# Designing a minibinder for SpoVG

The target is the septation regulator SpoVG from Eubacteriales.

Target sequence: MTITDIKIRKLIDEGKVRAVVSVTFDDSLVCHDIRVIAGEQREFIATPSRRTSDGTFIDIVHPINSAFRTFLEESVLKAYHEELDRRSQQQAPGE

Starting binder sequence: SPYARRQLARARRERNREEARYNDAHREHDRLEREAAETGASRRLKRRVRRAEDRMYNALEKYRDADQAAMKAEQ

Folding the sequences together gives this model.
């Protein structure tokens, strides 16, 4: 399985959520609402989740092996930092 | 091997513990968001919502790490 597109939908500059991201797999499947989180130890990603009827939360789209989880996270974080760099090189409002 | 089975069982227990902590933090954040929506968000209540959100994502970080360790042990 490959990642064929990553789109930074929103950049957030305060709080723990830093970006909302869409990822396209194999030009065939898109997962919305992946989030970049500023953790205590490192940046990481949160995959979409929903509340179940018994009050627990489950991921509705998520990696099922450690290698793919690492690959997805590294790919999204790379795209996030590239977008931050691109924005800082372009004329932003208030500069 | 018996060692591998013990390591897998330990990793799964840790994941389950961290998942429960994350669910608790998420529920508290949701509760405060509802309170803010129902009563109008004072500055104090907005700060409480933000702190609960931070605690929720800190718990998610620990849960994600434990889940990754369990997935590696399953392989």
């Amino acid at each position: 399985m490959t990642i064929t597109d990553i789109k930074i939908r929103k950049l957030i500059d305060e709080g723990k959520v830093r970006a909302v991201v869409s990822v396209t797999f194999d030009d065939s499947l898109v997962c919305h609402d992946i989030r970049v989180i500023a953790g205590e130890q490192r940046e990481f990603i949160a995959t979409p989740s929903r509340r179940t009827s018994d009050g627990t939360f489950i991921d509705i789209v998520h990696p099922i092996n450690s290698a793919f989880r690492t690959f997805l996270e590294e790919s999204v974080l790379k795209a996030y930092h590239e977008e931050l760099d691109r924005r800082s090189q372009q004329q932003a409002p208030g500069e | 091997s018996p060692y591998a089975r013990r390591q897998l069982a330990r990793a799964r227990r840790e994941r389950n513990r961290e998942e429960a902590r994350y669910n608790d933090a998420h529920r508290e954040h949701d509760r405060l968001e509802r309170e803010a929506a129902e009563t109008g968000a004072s500055r104090r209540l907005k700060r409480r919502v933000r702190r609960a959100e931070d605690r929720m994502y800190n718990a998610l970080e620990k849960y994600r790490d434990a889940d990754q360790a369990a997935m590696k042990a399953e392989q």

All structures and binding changes described here are computer predictions for each variant, not measurements.

## Variant 1

Problem: Could H26R and D54Y together cost the binder some of its grip on the target?

Solution: No, the predicted grip stays about as before. On the binder's first helix, Arg26 keeps histidine's contact with target Phe57 and adds a hydrogen bond to target Ser49. On the second helix, Tyr54 lies against target Lys16, as aspartate does, and also reaches Gly15. The extra contacts bring no clear benefit, so the starting design remains the current lead.

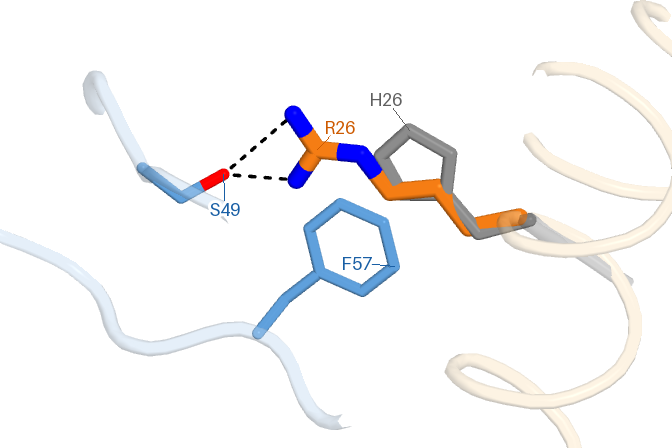
H26R near target Ser49 and Phe57, with the old side chain gray, the new one orange and target residues blue. Dashes in these pictures mark polar contacts in a single prediction; the discussion ignores those that don't recur across predictions.

## Variant 2

Problem: What does Y57K do to affinity for the target?

Solution: It sharply reduces predicted affinity. Binder Tyr57, on the second helix, rests against target Lys16, Val17 and Ile37. With lysine there, the binder cannot be placed reliably. This partly nonpolar patch probably suits a broad aromatic ring better than a flexible, charged chain.

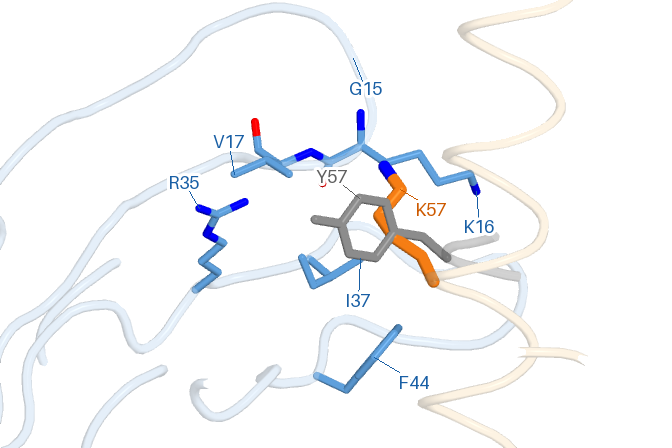
Y57K overlaid on the current lead's pose, near target Lys16, Val17, Arg35 and Ile37.

## Variant 3

Problem: Is Q68M something I'd regret ordering, binding-wise?

Solution: No, it improves predicted binding. On the binder's second helix, Gln68 hydrogen-bonds to target Thr70 and the backbone of Ser66. Methionine gives up those bonds but lies against both Ser66 and Arg69 of the target. Its long, flexible, nonpolar chain may fit this helical surface well enough to outweigh the loss. This variant becomes the current lead.

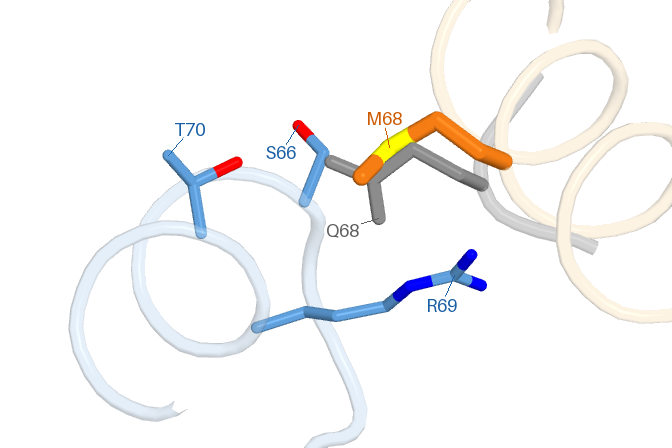
Q68M beside target Ser66, Arg69 and Thr70.

## Variant 4

Problem: Does Y57V push the binder's affinity up or down?

Solution: Down, according to the prediction. Valine still touches target Lys16 and Ile37 and picks up Phe44. It loses target Val17, along with the hydrogen bond that tyrosine makes to target Arg35 in the current lead. Nonpolar character alone seems insufficient without the ring's reach, and new salt bridges elsewhere do not compensate.

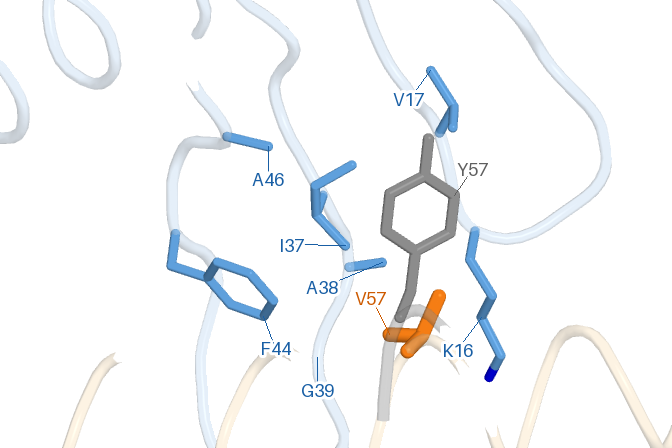
Y57V among target Lys16, Val17, Ile37 and Phe44.

## Variant 5

Problem: Could H26S weaken the binder's hold on the target?

Solution: Yes, the modelled hold loosens. Serine hydrogen-bonds to target Arg51 but abandons histidine's contact with target Phe57. Neighbouring binder Arg27 also loses Phe57 and its bond to the backbone of target Gly55. Although binder Tyr22 now meets Phe57, a larger residue at position 26 appears to seat the first helix better.

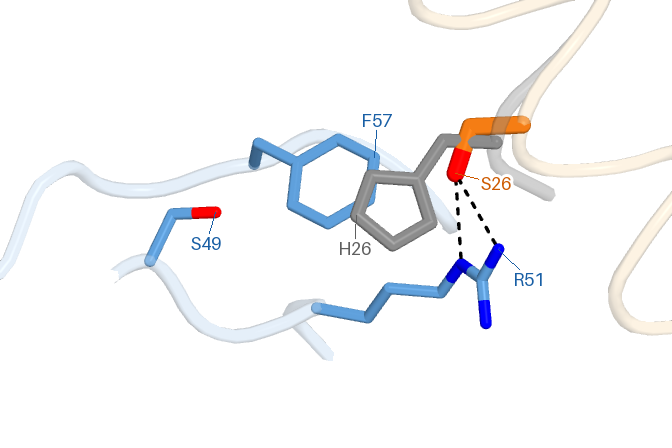
H26S with target Ser49, Arg51 and Phe57.

## Variant 6

Problem: Please excuse the basic question, but what does E61M do to affinity?

Solution: It greatly reduces computed affinity. Binder Glu61, on the second helix, forms a salt bridge with target Arg42 and hydrogen-bonds to the target backbone at Glu40, Gln41 and Arg42. Methionine merely touches Arg42 and Phe44. A carboxylate can accept bonds from a run of backbone NH groups, so the mutation likely removes an anchor in this target loop.

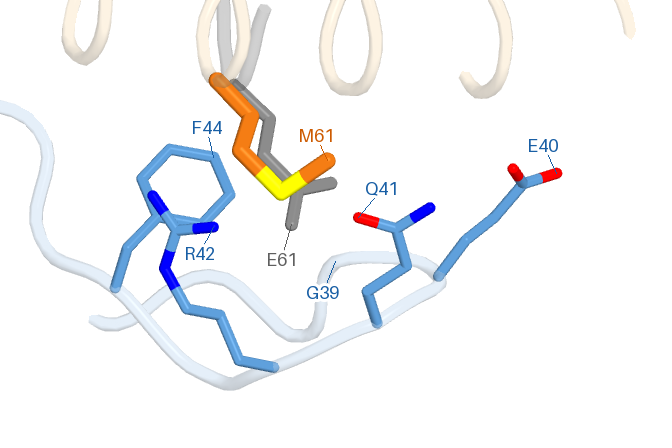
E61M beside target Gly39, Glu40, Gln41, Arg42 and Phe44.

## Variant 7

Problem: Would I regret ordering Y57D, as far as binding goes?

Solution: Probably; predicted binding gets much worse, and no dependable bound arrangement emerges. Aspartate is short and costly to remove from water, which plausibly makes it a poor substitute for a ring covering target Val17 and Ile37. The nearby positive charges of target Lys16 and Arg35 do not rescue it.

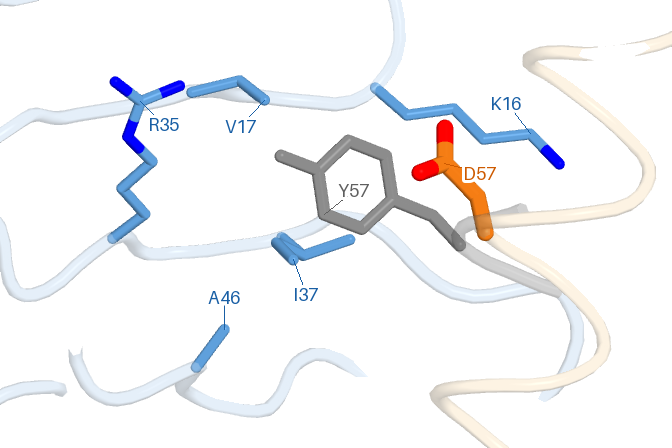
Y57D near target Lys16, Val17, Arg35 and Ile37.

## Variant 8

Problem: I'd welcome your opinion: does M68I move affinity up or down?

Solution: Predicted affinity goes down. Isoleucine keeps methionine's contact with target Arg69 but loses Ser66, and the backbone of binder Arg64 no longer bonds to Arg69. Since methionine and isoleucine are both nonpolar, shape is the likely difference: the shorter, branched chain may not span the same surface.

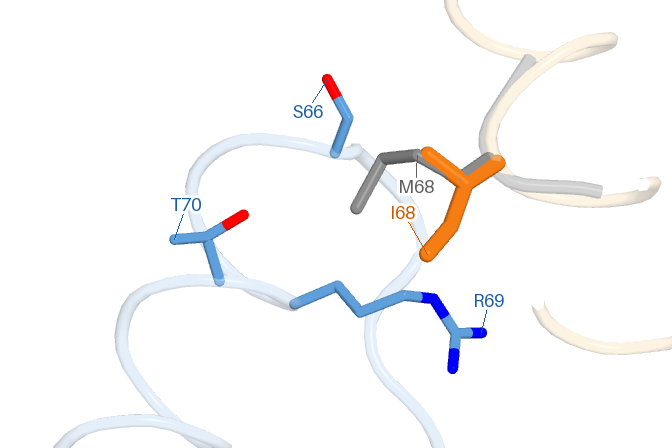
M68I with target Ser66, Arg69 and Thr70.

## Variant 9

Problem: Could N23Q with H26R cost the binder some grip?

Solution: No, the predicted grip tightens. On the binder's first helix, Gln23 retains asparagine's contacts with target Thr56 and Phe57, including the bond to the Phe57 backbone. Binder Arg26 stays against Phe57 and adds a bond to target Ser49, while binder Asp30 gains a salt bridge with target Arg51. This comparison cannot divide the credit between the mutations. Both enter the current lead.

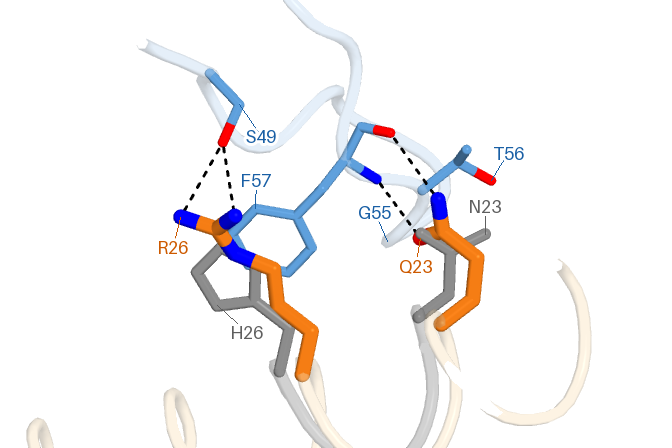
N23Q and H26R near target Ser49, Gly55, Thr56 and Phe57.

## Variant 10

Problem: What do L60Y and D67G together do to affinity?

Solution: They lower predicted affinity substantially. Binder Tyr60 keeps leucine's contact with target Phe44 and adds hydrogen bonds to target Thr47 and Asp59. Binder Gly67 forfeits aspartate's salt bridge with target Arg69. The lost bridge, glycine's tendency to destabilize a helix, or crowding by tyrosine could each contribute, but the pair does not reveal which.

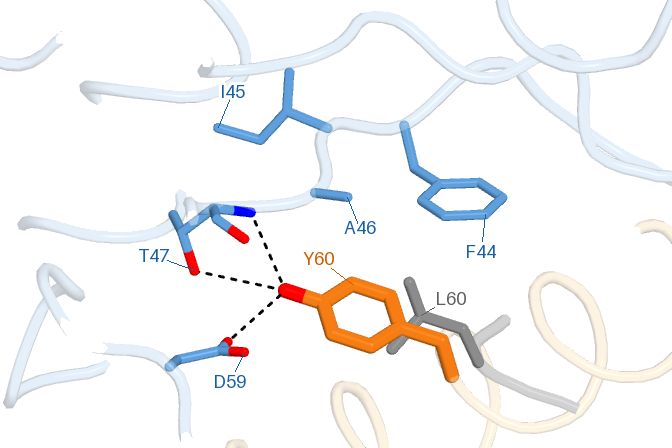
L60Y among target Phe44, Ala46, Thr47 and Asp59.

## Variant 11

Problem: Is the combination of A4L, H29F, A70V and Q75E one I'd regret ordering?

Solution: No, it improves modelled binding. At the binder's end, Gln75 only grazes target Ser66, whereas glutamate hydrogen-bonds to both its side chain and backbone. Binder Met71 and Lys72 gain contacts with target Ile64 and Ser66, respectively, although binder Tyr57 loses its bond to target Arg35.

Binder positions 4, 29 and 70 make no lasting target contact before or after. They could still influence the helices, so Q75E cannot take sole credit. All four mutations join the current lead.

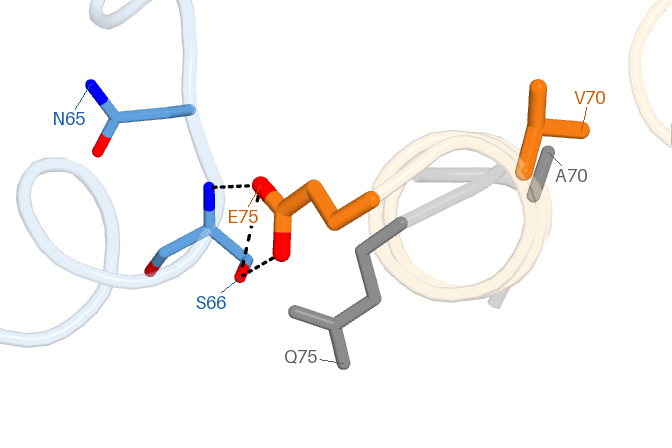
Q75E and A70V, shown with target Asn65 and Ser66.

## Variant 12

Problem: Does R26H push affinity up or down?

Solution: Neither direction, the prediction suggests. Restoring histidine removes the bond to target Ser49 but preserves contact with target Phe57. That bond therefore seems dispensable, in keeping with variant 1, and arginine alone is unlikely to explain the gain in variant 9. The current lead keeps Arg26.

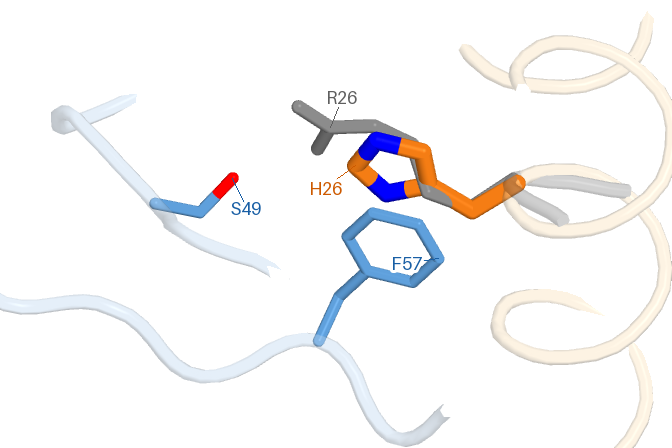
R26H beside target Ser49 and Phe57.

## Variant 13

Problem: Could R64K loosen the binder's grip?

Solution: No, the computed grip is essentially unchanged. On the binder's second helix, lysine loses arginine's salt bridge with target Glu73 and its bond to the backbone of target Ile45. It still touches target Phe44, and its own backbone still bonds to target Arg69. A long, positive side chain may be enough here. The current lead retains Arg64.

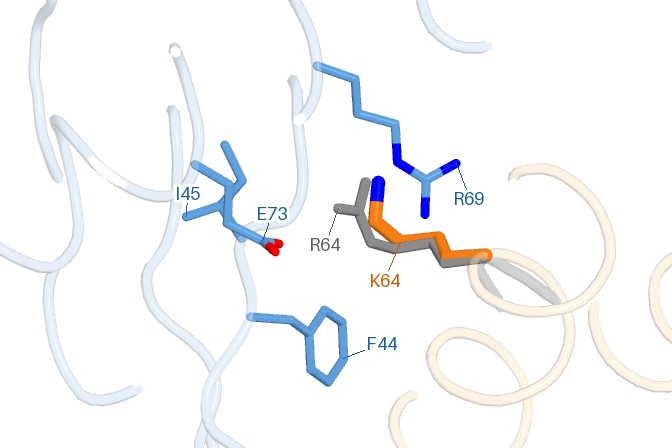
R64K with target Phe44, Ile45, Arg69 and Glu73.

## Variant 14

Problem: What happens to affinity with R26M, R27D, N58K and D65T?

Solution: Predicted affinity falls steeply, and the binder's placement becomes uncertain. In the current lead, Arg26 and Arg27 lean on target Phe57, Asn58 hydrogen-bonds to target Lys16 and Glu40, and Asp65 pairs with target Arg42. Disturbing both helices' contacts at once may be too much, though no single mutation can be blamed.

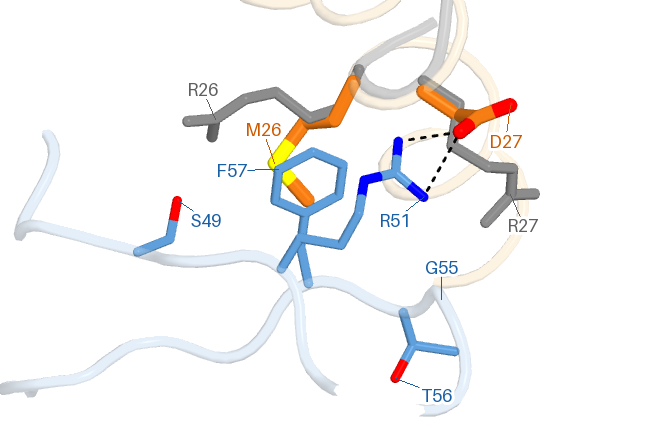
R27D and R26M near target Ser49, Arg51, Gly55 and Phe57.

## Variant 15

Problem: Binding-wise, would I regret combining R27N, Y57E, M68Q and E75N?

Solution: Probably; binding is expected to be far worse, and the complex has no reliable arrangement. The mutations replace binder residues that meet the target around Gly55, Ile37 and Ser66. Y57E is a reasonable suspect, given the other charged replacements there, and M68Q undoes an earlier gain, but their effects are not separated here.

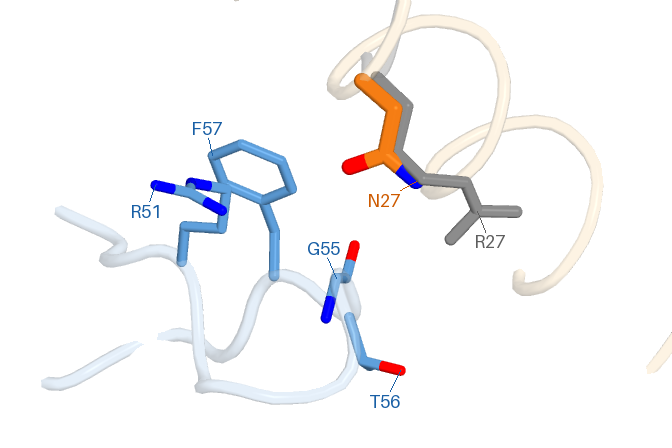
R27N overlaid on the current lead's pose, near target Arg51, Gly55, Thr56 and Phe57.

## Variant 16

Problem: In your opinion, does M68E send affinity up or down?

Solution: Down, as modelled. Glutamate stays against target Ser66, adds a hydrogen bond to it and forms a salt bridge with target Arg69. Meanwhile, binder Arg64 loses contact with target Phe44, and binder Lys72 with Ser66. The new polar bonds may not repay the cost of partly burying a charge where methionine fits.

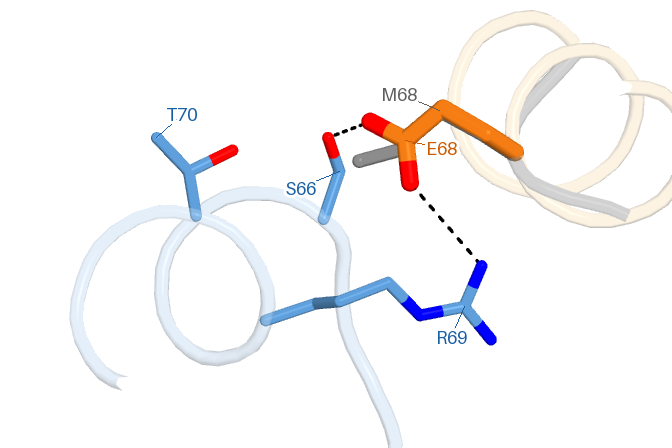
M68E beside target Ser66, Arg69 and Thr70.

## Variant 17

Problem: Could Q23M, D54E, R64E and M71F cost the binder some of its hold?

Solution: Yes, the predicted hold loosens greatly. Binder Met23 loses the bond to the backbone of target Phe57, while binder Glu54 still meets target Lys16. Binder Glu64 puts a negative charge near target Glu73 in place of a salt bridge. Binder Phe71 touches target Ser66 but loses Ile64 and Asn65. Repulsion and poorer fit may both contribute, in unknown shares.

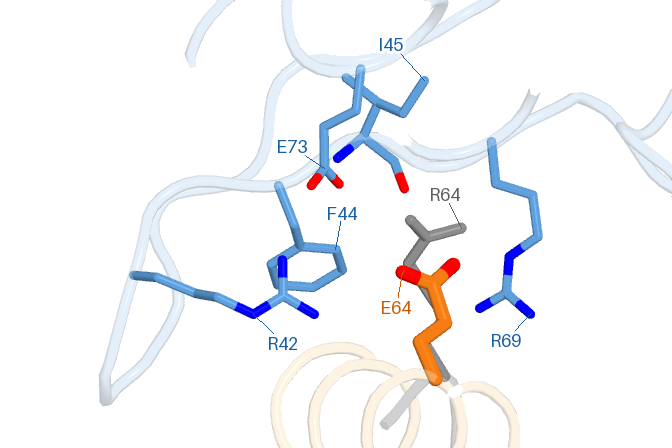
R64E among target Arg42, Phe44, Arg69 and Glu73.

## What the target wants from a binder

The best design overall is variant 11, which carries A4L, N23Q, H26R, H29F, Q68M, A70V and Q75E. Its predicted binding is far better than the starting design's, and its interface is modelled with confidence.

Final sequence: SPYLRRQLARARRERNREEARYQDARREFDRLEREAAETGASRRLKRRVRRAEDRMYNALEKYRDADMAVMKAEE

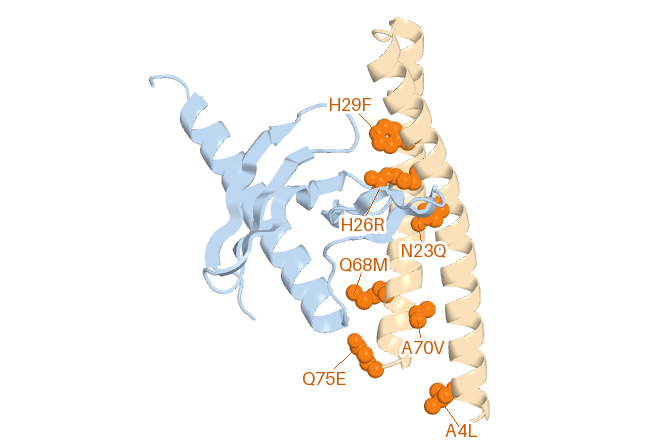
The final complex, with the target pale blue, the binder pale orange and side chains that differ from the start as orange spheres.

The predictions most clearly favor two anchors on the binder's second helix: aromatic Tyr57 against target Lys16, Val17 and Ile37, and the carboxylate of Glu61 against the target loop from Glu40 to Arg42. Farther along, they prefer flexible, nonpolar Met68 beside target Ser66 and Arg69, over glutamine, isoleucine or glutamate. Binder position 64 accepts arginine or lysine.

On the first helix, they favor contact with target Phe57, which either histidine or arginine supplies at position 26. Binder Gln23 and Arg27 add bonds to the nearby target backbone. These two residues, like binder Asn58, Leu60, Asp65, Asp67, Met71 and Glu75, are sensible to keep, although they are only ever changed in combinations.

The predictions argue against small or charged residues at binder position 57, a nonpolar replacement for Glu61, and shrinking position 26 to serine. They also caution against judging a mutation by the bonds it adds, since new hydrogen bonds and salt bridges often accompany unchanged or weaker predicted binding.